A histidine in a surface loop, with a cysteine beside it and a methionine close by, lies at the heart of this site on the ricin B-type lectin domain of human polypeptide N-acetylgalactosaminyltransferase 9. The design facing it is a helical minibinder of 74 residues. All structures and outcomes here are a structural model's predictions, plausible but untested by experiment.

Target sequence: TYGEVRNSKASAYCLDQGAEDGDRAILYPCHGMSSQLVRYSADGLLQLGPLGSTAFLPDSKCLVDDGTGRMPTLKKCEDVARPTQRLWDFTQSGPIVSRATGRCLEVEMSKDANFGLRLVVQRCSGQKWMIRNWIKH

Starting binder: PSDAFLRRLLRERLAPDVSDAEADEFVRYFRDAYANFRRHRPAEYALTRNPGSPFFLRFFAVQWDNFRHLKAQQ

Computed backbone of the complex, before any changes:
């Protein structure tokens, strides 16, 4: 499954690769370009492509919950110590749940964050996510 | 792209029944969003510079979606 990933709490914002060589995913206003094209694989990976790429098939960077931090990281998918750290359970209009910790990918309001929004992994509070194909125009 | 072009594109491709007031509000939203996009994502912005390209049309359509989401959350 490929598409933009929106959270119901901040639905004009998409999961985004962030800085081109950065190690953190962010929320950024949705724009339809490759830095916001996310793959949810059959195995449970959430993959984001390199910033600035024109490719629609992102590869190599996986969203990771290492269990110790509040913010997810981006790593090459093979650079993860434990496979569950890069595996997520997701159903449309449902939570994105870390297989490593059972915590949820969520949006936190924060004055210190870009656009007042921070991407976190935290105790599940019922936030919902959608992956949507935007090709209909 | 002119305001008239953006309003026409909105009506022809996305929202034929949009009011003049909402169309004007969207155009203001779009211009701010596009200026921010150019500033923060210049490589991706470059793909959208031709208004007839599929990249511009996708960016435009996604901005209309964003606009509607923001209005619905007010």
């Amino acid at each position: 499954t490929y598409g933009e990933v929106r959270n119901s709490k901040a639905s004009a914002y998409c999961l985004d690769q962030g800085a081109e060589d950065g190690d953190r995913a962010i929320l950024y206003p949705c724009h339809g370009m490759s830095s916001q094209l996310v793959r949810y694989s059959a195995d449970g990976l959430l993959q984001l492509g390199p910033l600035g790429s024109t490719a629609f098939l992102p590869d190599s960077k996986c969203l990771v919950d290492d269990g110790t931090g509040r913010m997810p990281t981006l790593k090459k998918c093979e650079d993860v110590a434990r496979p569950t750290q890069r595996l997520w359970d997701f159903t449309q209009s449902g939570p994105i749940v870390s297989r490593a910790t059972g915590r949820c990918l969520e949006v936190e309001m924060s004055k210190d964050a870009n656009f007042g929004l921070r991407l976190v992994v935290q105790r599940c509070s019922g936030q919902k996510w959608m992956i949507r194909n935007w090709i209909k125009h | 792209p002119s305001d008239a072009f953006l309003r026409r594109l909105l009506r022809e491709r996305l929202a034929p029944d949009v009011s003049d007031a909402e169309a004007d509000e969207f155009v203001r939203y779009f211009r701010d969003a596009y200026a921010n996009f150019r500033r923060h994502r210049p490589a991706e912005y470059a793909l959208t510079r031709n208004p007839g390209s599929p990249f511009f049309l996708r960016f435009f359509a996604v901005q209309w979606d964003n606009f509607r989401h923001l209005k619905a959350q007010q």

At the start, the binder's Phe37, Phe59 and Val62 gather around that histidine, target His31. Helix 3 covers target Met33, while helix 4 runs from there past target Cys30 to Ser11 and Ala12. Each variant is made from the parent sequence, meaning the best design so far, and is compared with it.

## Variant 1: position 69

Histidine 69 to methionine changes a helix 4 residue that hydrogen-bonds to target Ser11 and rests against Ser11 and Ala12. The variant comes out about level in the prediction and is not kept. Met69 lies against target Arg6 and Ser11, so its packing may make up for the missing hydrogen bond.

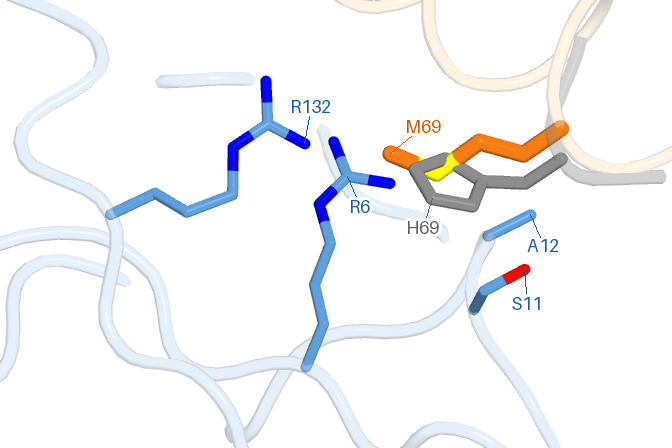
Histidine 69 to methionine, with the old side chain in gray, the new one in orange, and target Arg6, Ser11, Ala12 and Arg132 in blue. Only one of the repeated predictions is pictured each time, with dashes for its possible hydrogen bonds; the text follows the consensus of the predictions, so the two can differ.

## Variant 2: position 59

Phenylalanine 59 to methionine replaces a helix 4 ring that sits against target His31. This variant falls far behind in the prediction, and the model cannot place the binder with confidence. A flexible thioether probably supports the histidine less well than a flat, rigid ring.

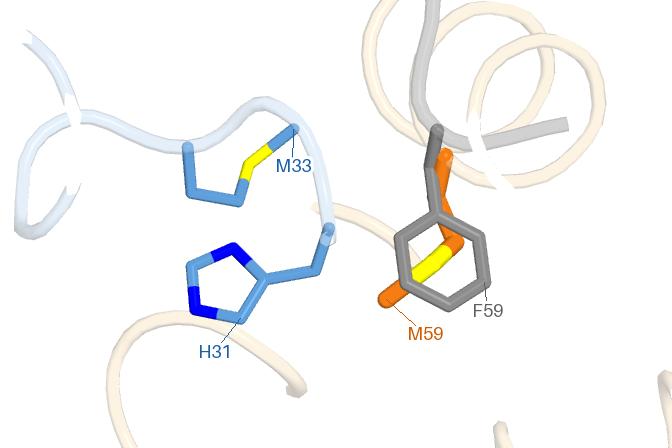
Phenylalanine 59 to methionine, with target His31 and Met33.

## Variant 3: position 41

Arginine 41 to glycine removes a loop side chain that forms a salt bridge with target Asp16, lies along Tyr28 and hydrogen-bonds to His31 and Ser35. The prediction puts it far behind the parent sequence. Gly41 only grazes target Tyr28, and binder His40 no longer packs against that ring. Both lost contact and a looser loop could contribute.

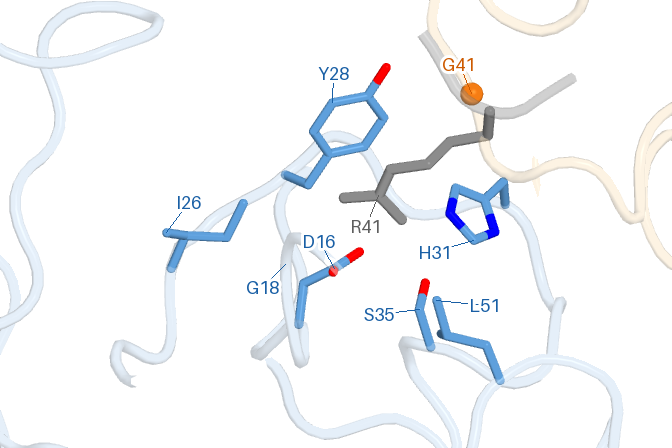
Arginine 41 to glycine, with target Asp16, Tyr28, His31 and Ser35.

## Variant 4: positions 55 and 58

Two helix 4 mutations come together, phenylalanine 55 to leucine and arginine 58 to tryptophan. Phe55 touches target Met33, and Arg58 lies against target Gly32 and Trp134. The pair comes out far behind, with no reliable binding arrangement predicted. Thinner cover over the methionine or crowding by the new indole might be responsible, but the two cannot be separated.

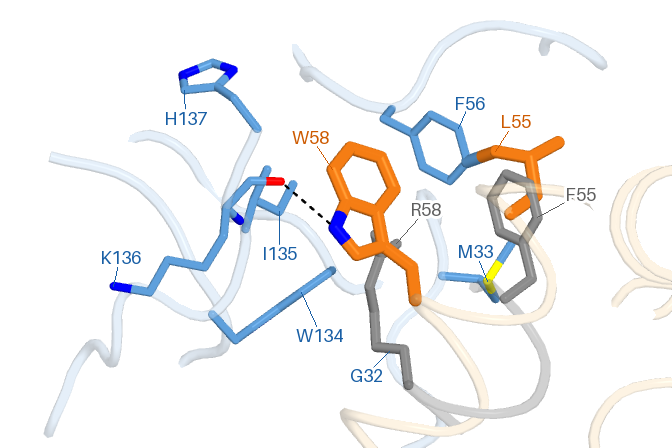
Phenylalanine 55 to leucine and arginine 58 to tryptophan, with target Gly32, Met33 and Trp134.

## Variant 5: positions 41 and 44

Arginine 41 to phenylalanine is paired with glutamate 44 to tyrosine. Arg41 reaches target Asp16, Tyr28, His31 and Ser35, while Glu44, in helix 3, touches target Met33 and hydrogen-bonds to Ser35. The variant ends up behind in the prediction.

Phe41 meets target Tyr28, His31 and Leu51. Tyr44 spreads across target His31, Met33, Ser35, Leu51 and Gly52, with hydrogen bonds to Ser34 and the nearby backbone. This broad packing may not repay the loss of the arginine's polar bonds, though neither mutation is tested alone.

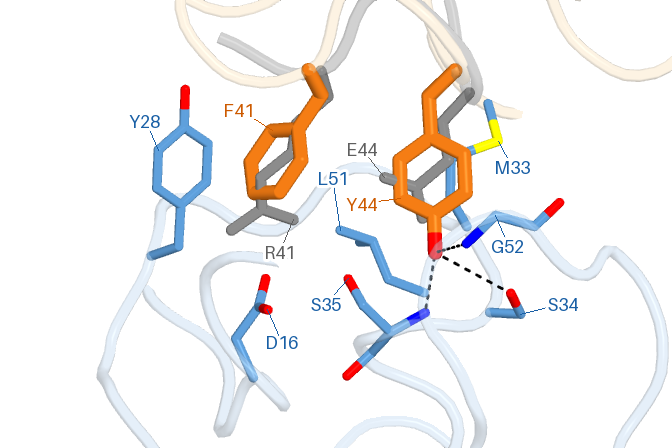
Arginine 41 to phenylalanine and glutamate 44 to tyrosine, with target Asp16, Tyr28, Met33 and Ser35.

## Variant 6: position 44

Glutamate 44 to valine puts a short, branched side chain where the acid touches target Met33 and bonds to Ser35. It comes out behind the parent sequence. Val44 contacts target Met33, Leu51 and Gly52, while binder Arg41 loses its hydrogen bonds to target His31 and Ser35. Valine may be too short to engage the serine, and it is also a poor helix former.

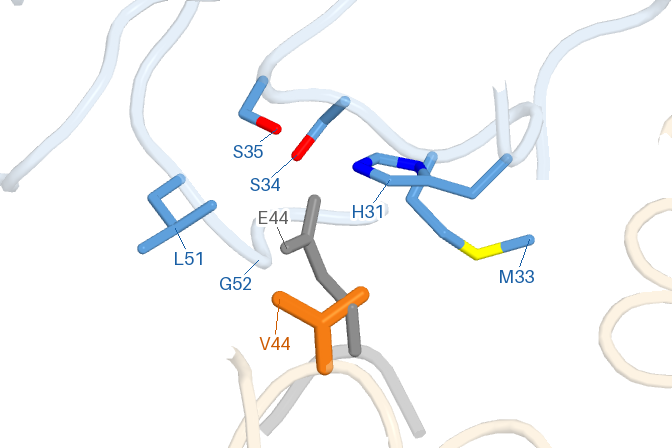
Glutamate 44 to valine, with target Met33, Ser35, Leu51 and Gly52.

## Variant 7: position 41

Arginine 41 to valine shortens the loop residue that spans target Asp16, Tyr28, His31 and Ser35. In the prediction it lands far behind, and the binder's position on the target becomes uncertain. A small nonpolar group presumably supplies neither the reach nor the polar tip of arginine.

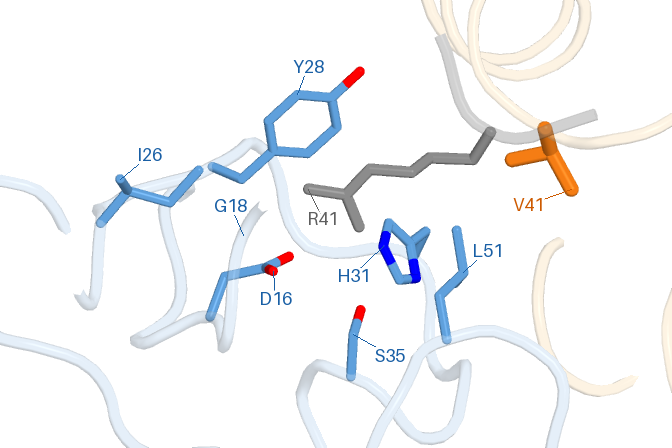
Arginine 41 to valine, with target Asp16, Tyr28, His31 and Ser35.

## Variant 8: position 70

Leucine 70 to tyrosine enlarges a helix 4 residue resting on target Ala12. The variant trails in the prediction, so the starting design remains the parent sequence. Tyr70 finds no lasting contact with the target, which suggests that the small alanine surface suits leucine better than a long ring.

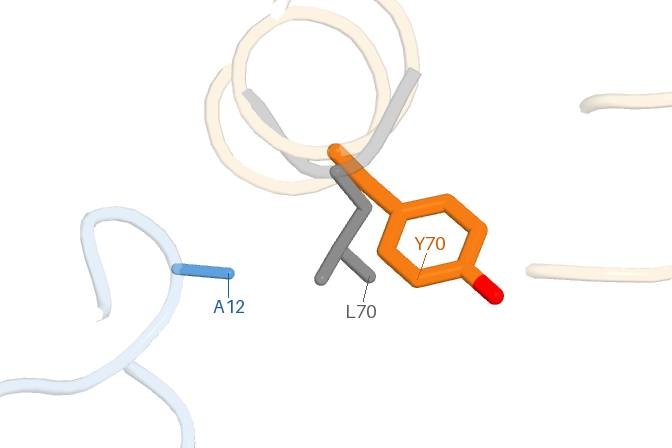
Leucine 70 to tyrosine, with target Ala12.

## Variant 9: positions 52 and 59

Glycine 52 to arginine alters a loop position with no stable target contact, and phenylalanine 59 to tyrosine adds a hydroxyl to a ring against target His31. Together they come out ahead in the prediction, and both enter the parent sequence.

Arg52 makes no stable contact either, and Tyr59 stays on target His31. Binder Glu44 now touches target Leu51 and binder Leu47 touches target Met33, while binder His40 leaves target Tyr28 and binder Arg41 loses its bond to target His31. A small resettling of helix 3 may help, but this variant alone cannot assign the credit.

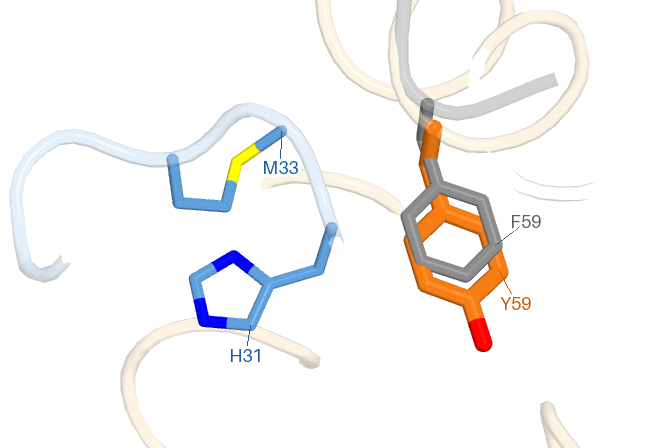
Phenylalanine 59 to tyrosine, with target His31 and Met33.

## Variant 10: position 41

Arginine 41 to histidine replaces a side chain that still pairs with target Asp16, lies on Tyr28 and bonds to Ser35. The result is far behind the new parent sequence. His41 contacts and hydrogen-bonds to target Tyr28 only, and helix 3 loses contacts with target Ser35, Leu51 and Met33. Arginine's length may help hold this whole stretch of the binder in place.

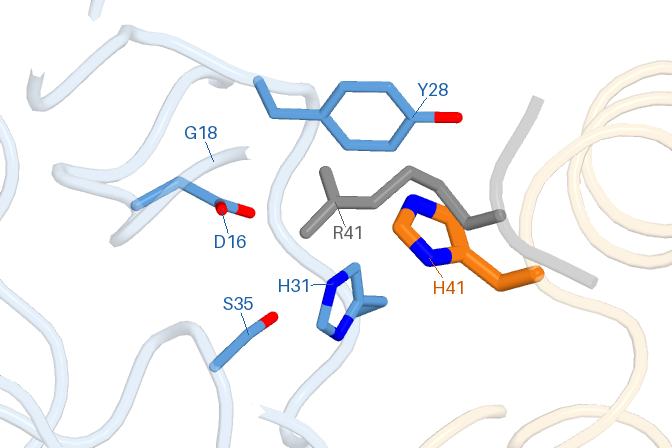
Arginine 41 to histidine, with target Asp16, Tyr28 and Ser35.

## Variant 11: position 37

Phenylalanine 37 to tyrosine adds a hydroxyl to the helix 2 ring against target His31. The prediction leaves this variant far behind. Tyr37 still touches the histidine, but binder Arg41 loses its bond to target Ser35, and the recent helix 3 contacts with target Leu51 and Met33 disappear. Perhaps the hydroxyl fits only by displacing its neighbours.

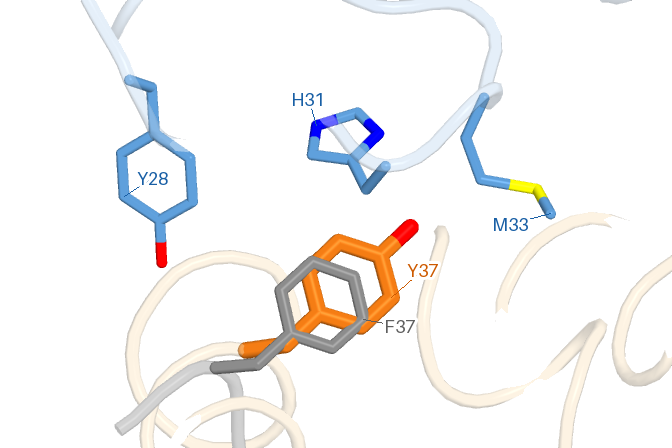
Phenylalanine 37 to tyrosine, with target Tyr28, His31 and Met33.

## Variant 12: position 44

Glutamate 44 to phenylalanine replaces the acid that touches target Met33 and Leu51 and hydrogen-bonds to Ser35. This variant moves ahead in the prediction and becomes the parent sequence.

Phe44 lies across target His31, Met33 and Ser35. A broad ring probably covers this loop better than glutamate or the smaller valine. The gain comes even though binder Arg41 loses its salt bridge to target Asp16 and its bond to Ser35, so those bonds appear dispensable once the ring is present.

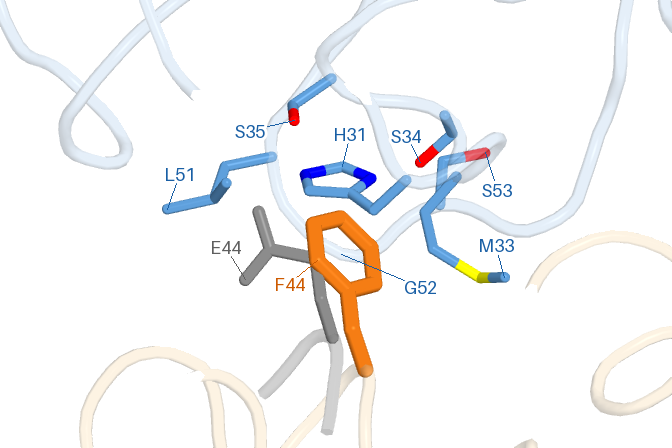
Glutamate 44 to phenylalanine, with target His31, Met33 and Ser35.

## Variant 13: position 73

Glutamine 73 to methionine, near the end of helix 4, removes an amide that hydrogen-bonds to target Ser11 and the backbone of Ser8. The prediction is essentially unchanged, and the parent sequence keeps glutamine. Met73 merely brushes target Lys9 and Ser11. Hydrogen bonds at this edge may be worth little because water can replace them.

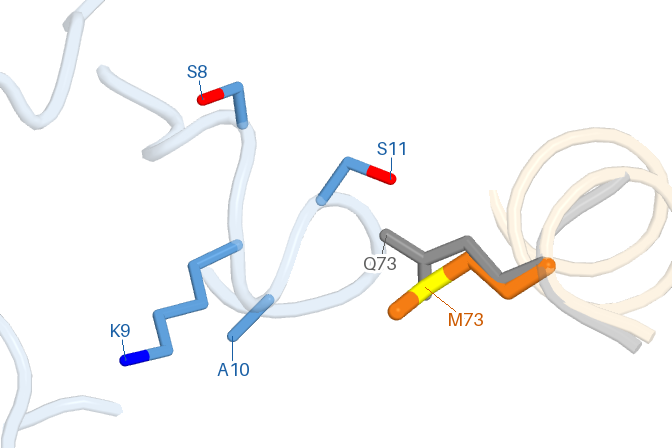
Glutamine 73 to methionine, with target Ser8, Lys9 and Ser11.

## Variant 14: positions 62 and 69

Valine 62 to alanine comes with histidine 69 to leucine, both in helix 4. Val62 sits against target Cys30 and His31, and His69 touches and bonds to target Ser11. The pair finishes behind in the prediction. Ala62 reaches only target His31, Leu69 meets target Arg6 and Ser11, and binder Arg58 leaves target Gly32. A gap over the cysteine is a plausible cost, although the leucine may also contribute.

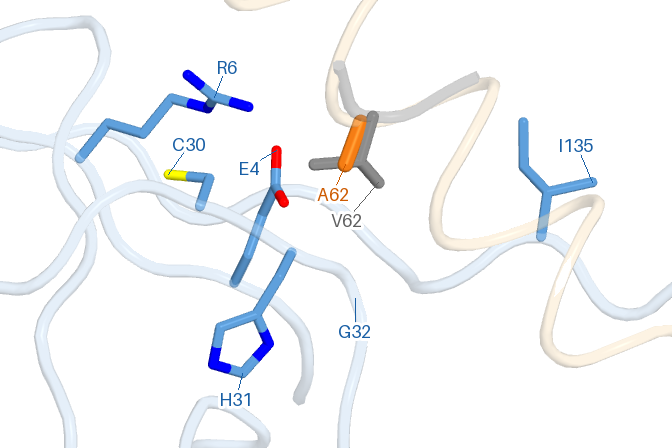
Valine 62 to alanine, with target Cys30, His31 and Gly32.

## Variant 15: position 69

Histidine 69 to tyrosine enlarges the ring that touches and hydrogen-bonds to target Ser11. It comes out ahead in the prediction and is carried forward. Tyr69 rests against target Arg6 and Ser11, with no contact changes elsewhere. Methionine reaches the same partners without a gain, so the benefit may come from a broad aromatic face, which generally pairs well with arginine.

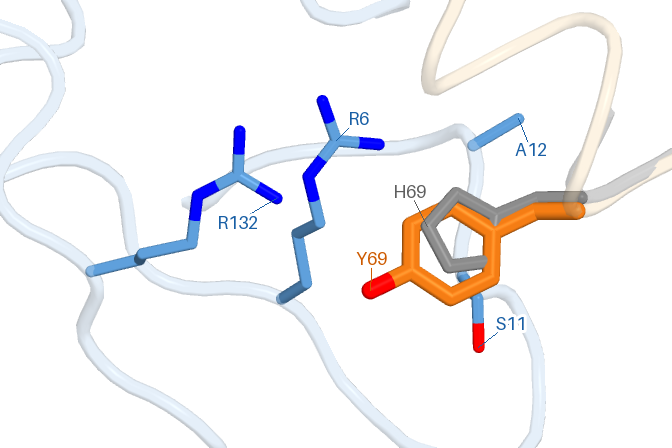
Histidine 69 to tyrosine, with target Arg6 and Ser11.

## Variant 16: positions 61 and 73

Alanine 61 to tyrosine and glutamine 73 to asparagine both alter helix 4. In this parent sequence, Ala61 only skims target His137, and Gln73 lightly touches the target loop from Ser8 to Ser11. The prediction places the combination behind.

Tyr61 lies against target Ile135 and His137 and bonds to the latter, while Asn73 has no lasting contact. The target's chain end may be too mobile to reward extra packing, but the contacts do not clearly explain the decline.

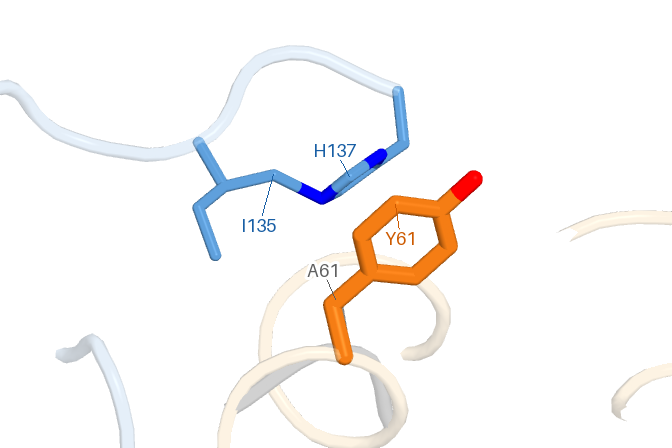
Alanine 61 to tyrosine, with target Ile135 and His137.

## Variant 17: positions 44 and 69

Phenylalanine 44 to glutamate is combined with tyrosine 69 to leucine. Phe44 covers target His31, Met33 and Ser35, and Tyr69 meets target Arg6 and Ser11. This variant drops behind in the prediction. Glu44 touches target Met33 and bonds to Ser35 but misses His31, and Leu69 keeps only target Ser11. Losing either ring probably costs something, in unknown shares.

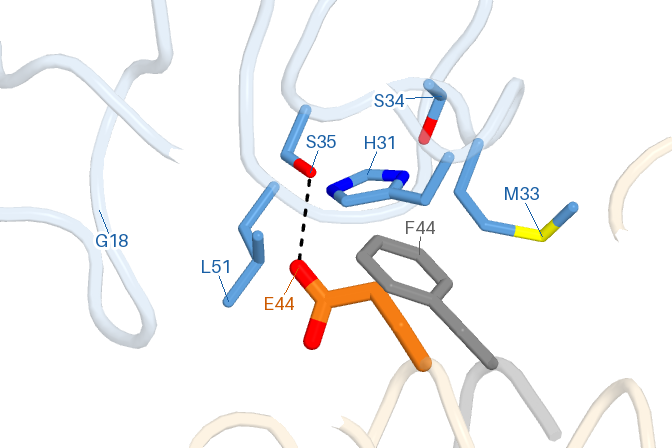
Phenylalanine 44 to glutamate, with target His31, Met33 and Ser35.

## Variant 18: position 59

Tyrosine 59 to phenylalanine takes the hydroxyl off a ring against target His31, leaving binder Arg52 in place. The variant comes out slightly behind. Phe59 still contacts the histidine, and binder Phe44 adds target Leu51 and Gly52. Tyrosine therefore seems to have a small advantage of its own, which the contacts do not account for.

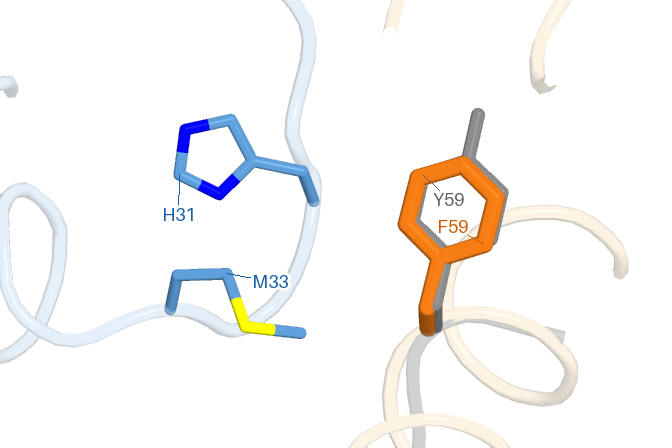
Tyrosine 59 to phenylalanine, with target His31 and Met33.

## Variant 19: positions 44 and 59

Phenylalanine 44 to glutamate and tyrosine 59 to phenylalanine restore two starting residues. Both outgoing rings touch target His31, and Phe44 also covers target Met33 and Ser35. The pair falls far behind in the prediction.

Phe59 stays on the histidine, Glu44 touches only target Met33, and binder Asp65 loses a salt bridge to target Arg132. Binder Arg41 regains its bridge to target Asp16 without rescuing the design. Since the mutation at 59 costs little alone, losing Phe44 is probably the larger effect.

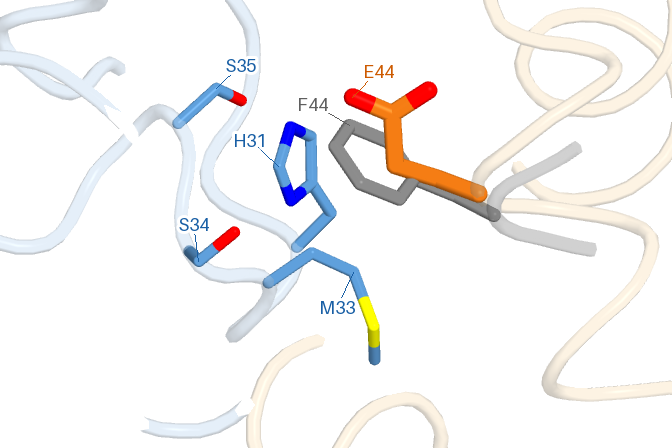
Phenylalanine 44 to glutamate, with target His31, Met33, Ser34 and Ser35.

## The resulting design

The best design overall is variant 15, which carries glutamate 44 to phenylalanine, glycine 52 to arginine, phenylalanine 59 to tyrosine and histidine 69 to tyrosine. It comes out far ahead of the starting binder in the prediction, and its interface is modelled with confidence.

Final binder: PSDAFLRRLLRERLAPDVSDAEADEFVRYFRDAYANFRRHRPAFYALTRNPRSPFFLRYFAVQWDNFRYLKAQQ

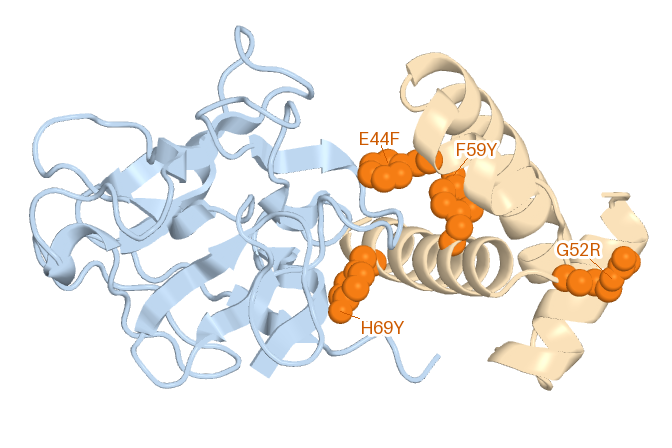
The whole final complex, with the target in pale blue, the binder in pale orange and the side chains that differ from the start as orange spheres.

## What the target wants from a binder

The predictions favor aromatic rings around target His31 and Met33: phenylalanine at binder positions 37 and 44, and tyrosine, by a slight margin over phenylalanine, at 59. They also favor tyrosine at 69, against target Arg6 and Ser11, and leucine at 70, on target Ala12. Arginine is preferred at 41 in every comparison made, although it ends up contacting only target Tyr28. Binder Arg52 is never tested alone and has no clear interface role.

Along helix 4, the favored design keeps Phe55 on target Met33, Arg58 on target Gly32 and Trp134, and Val62 on target Cys30 and His31, though the evidence for each comes from paired mutations. Binder Gln63 and Asn66 hydrogen-bond to the backbone of target Cys30 and are never varied, while position 73 tolerates methionine.

The single mutations that the predictions penalize most are glycine, valine or histidine at 41, tyrosine at 37 and methionine at 59, and leucine at 55 combined with tryptophan at 58 also falls far behind. Valine at 44 and tyrosine at 70 are disfavored too. Extra contacts with the target's chain end bring no predicted gain in these variants, whereas well-fitted ring packing on its histidine loop does.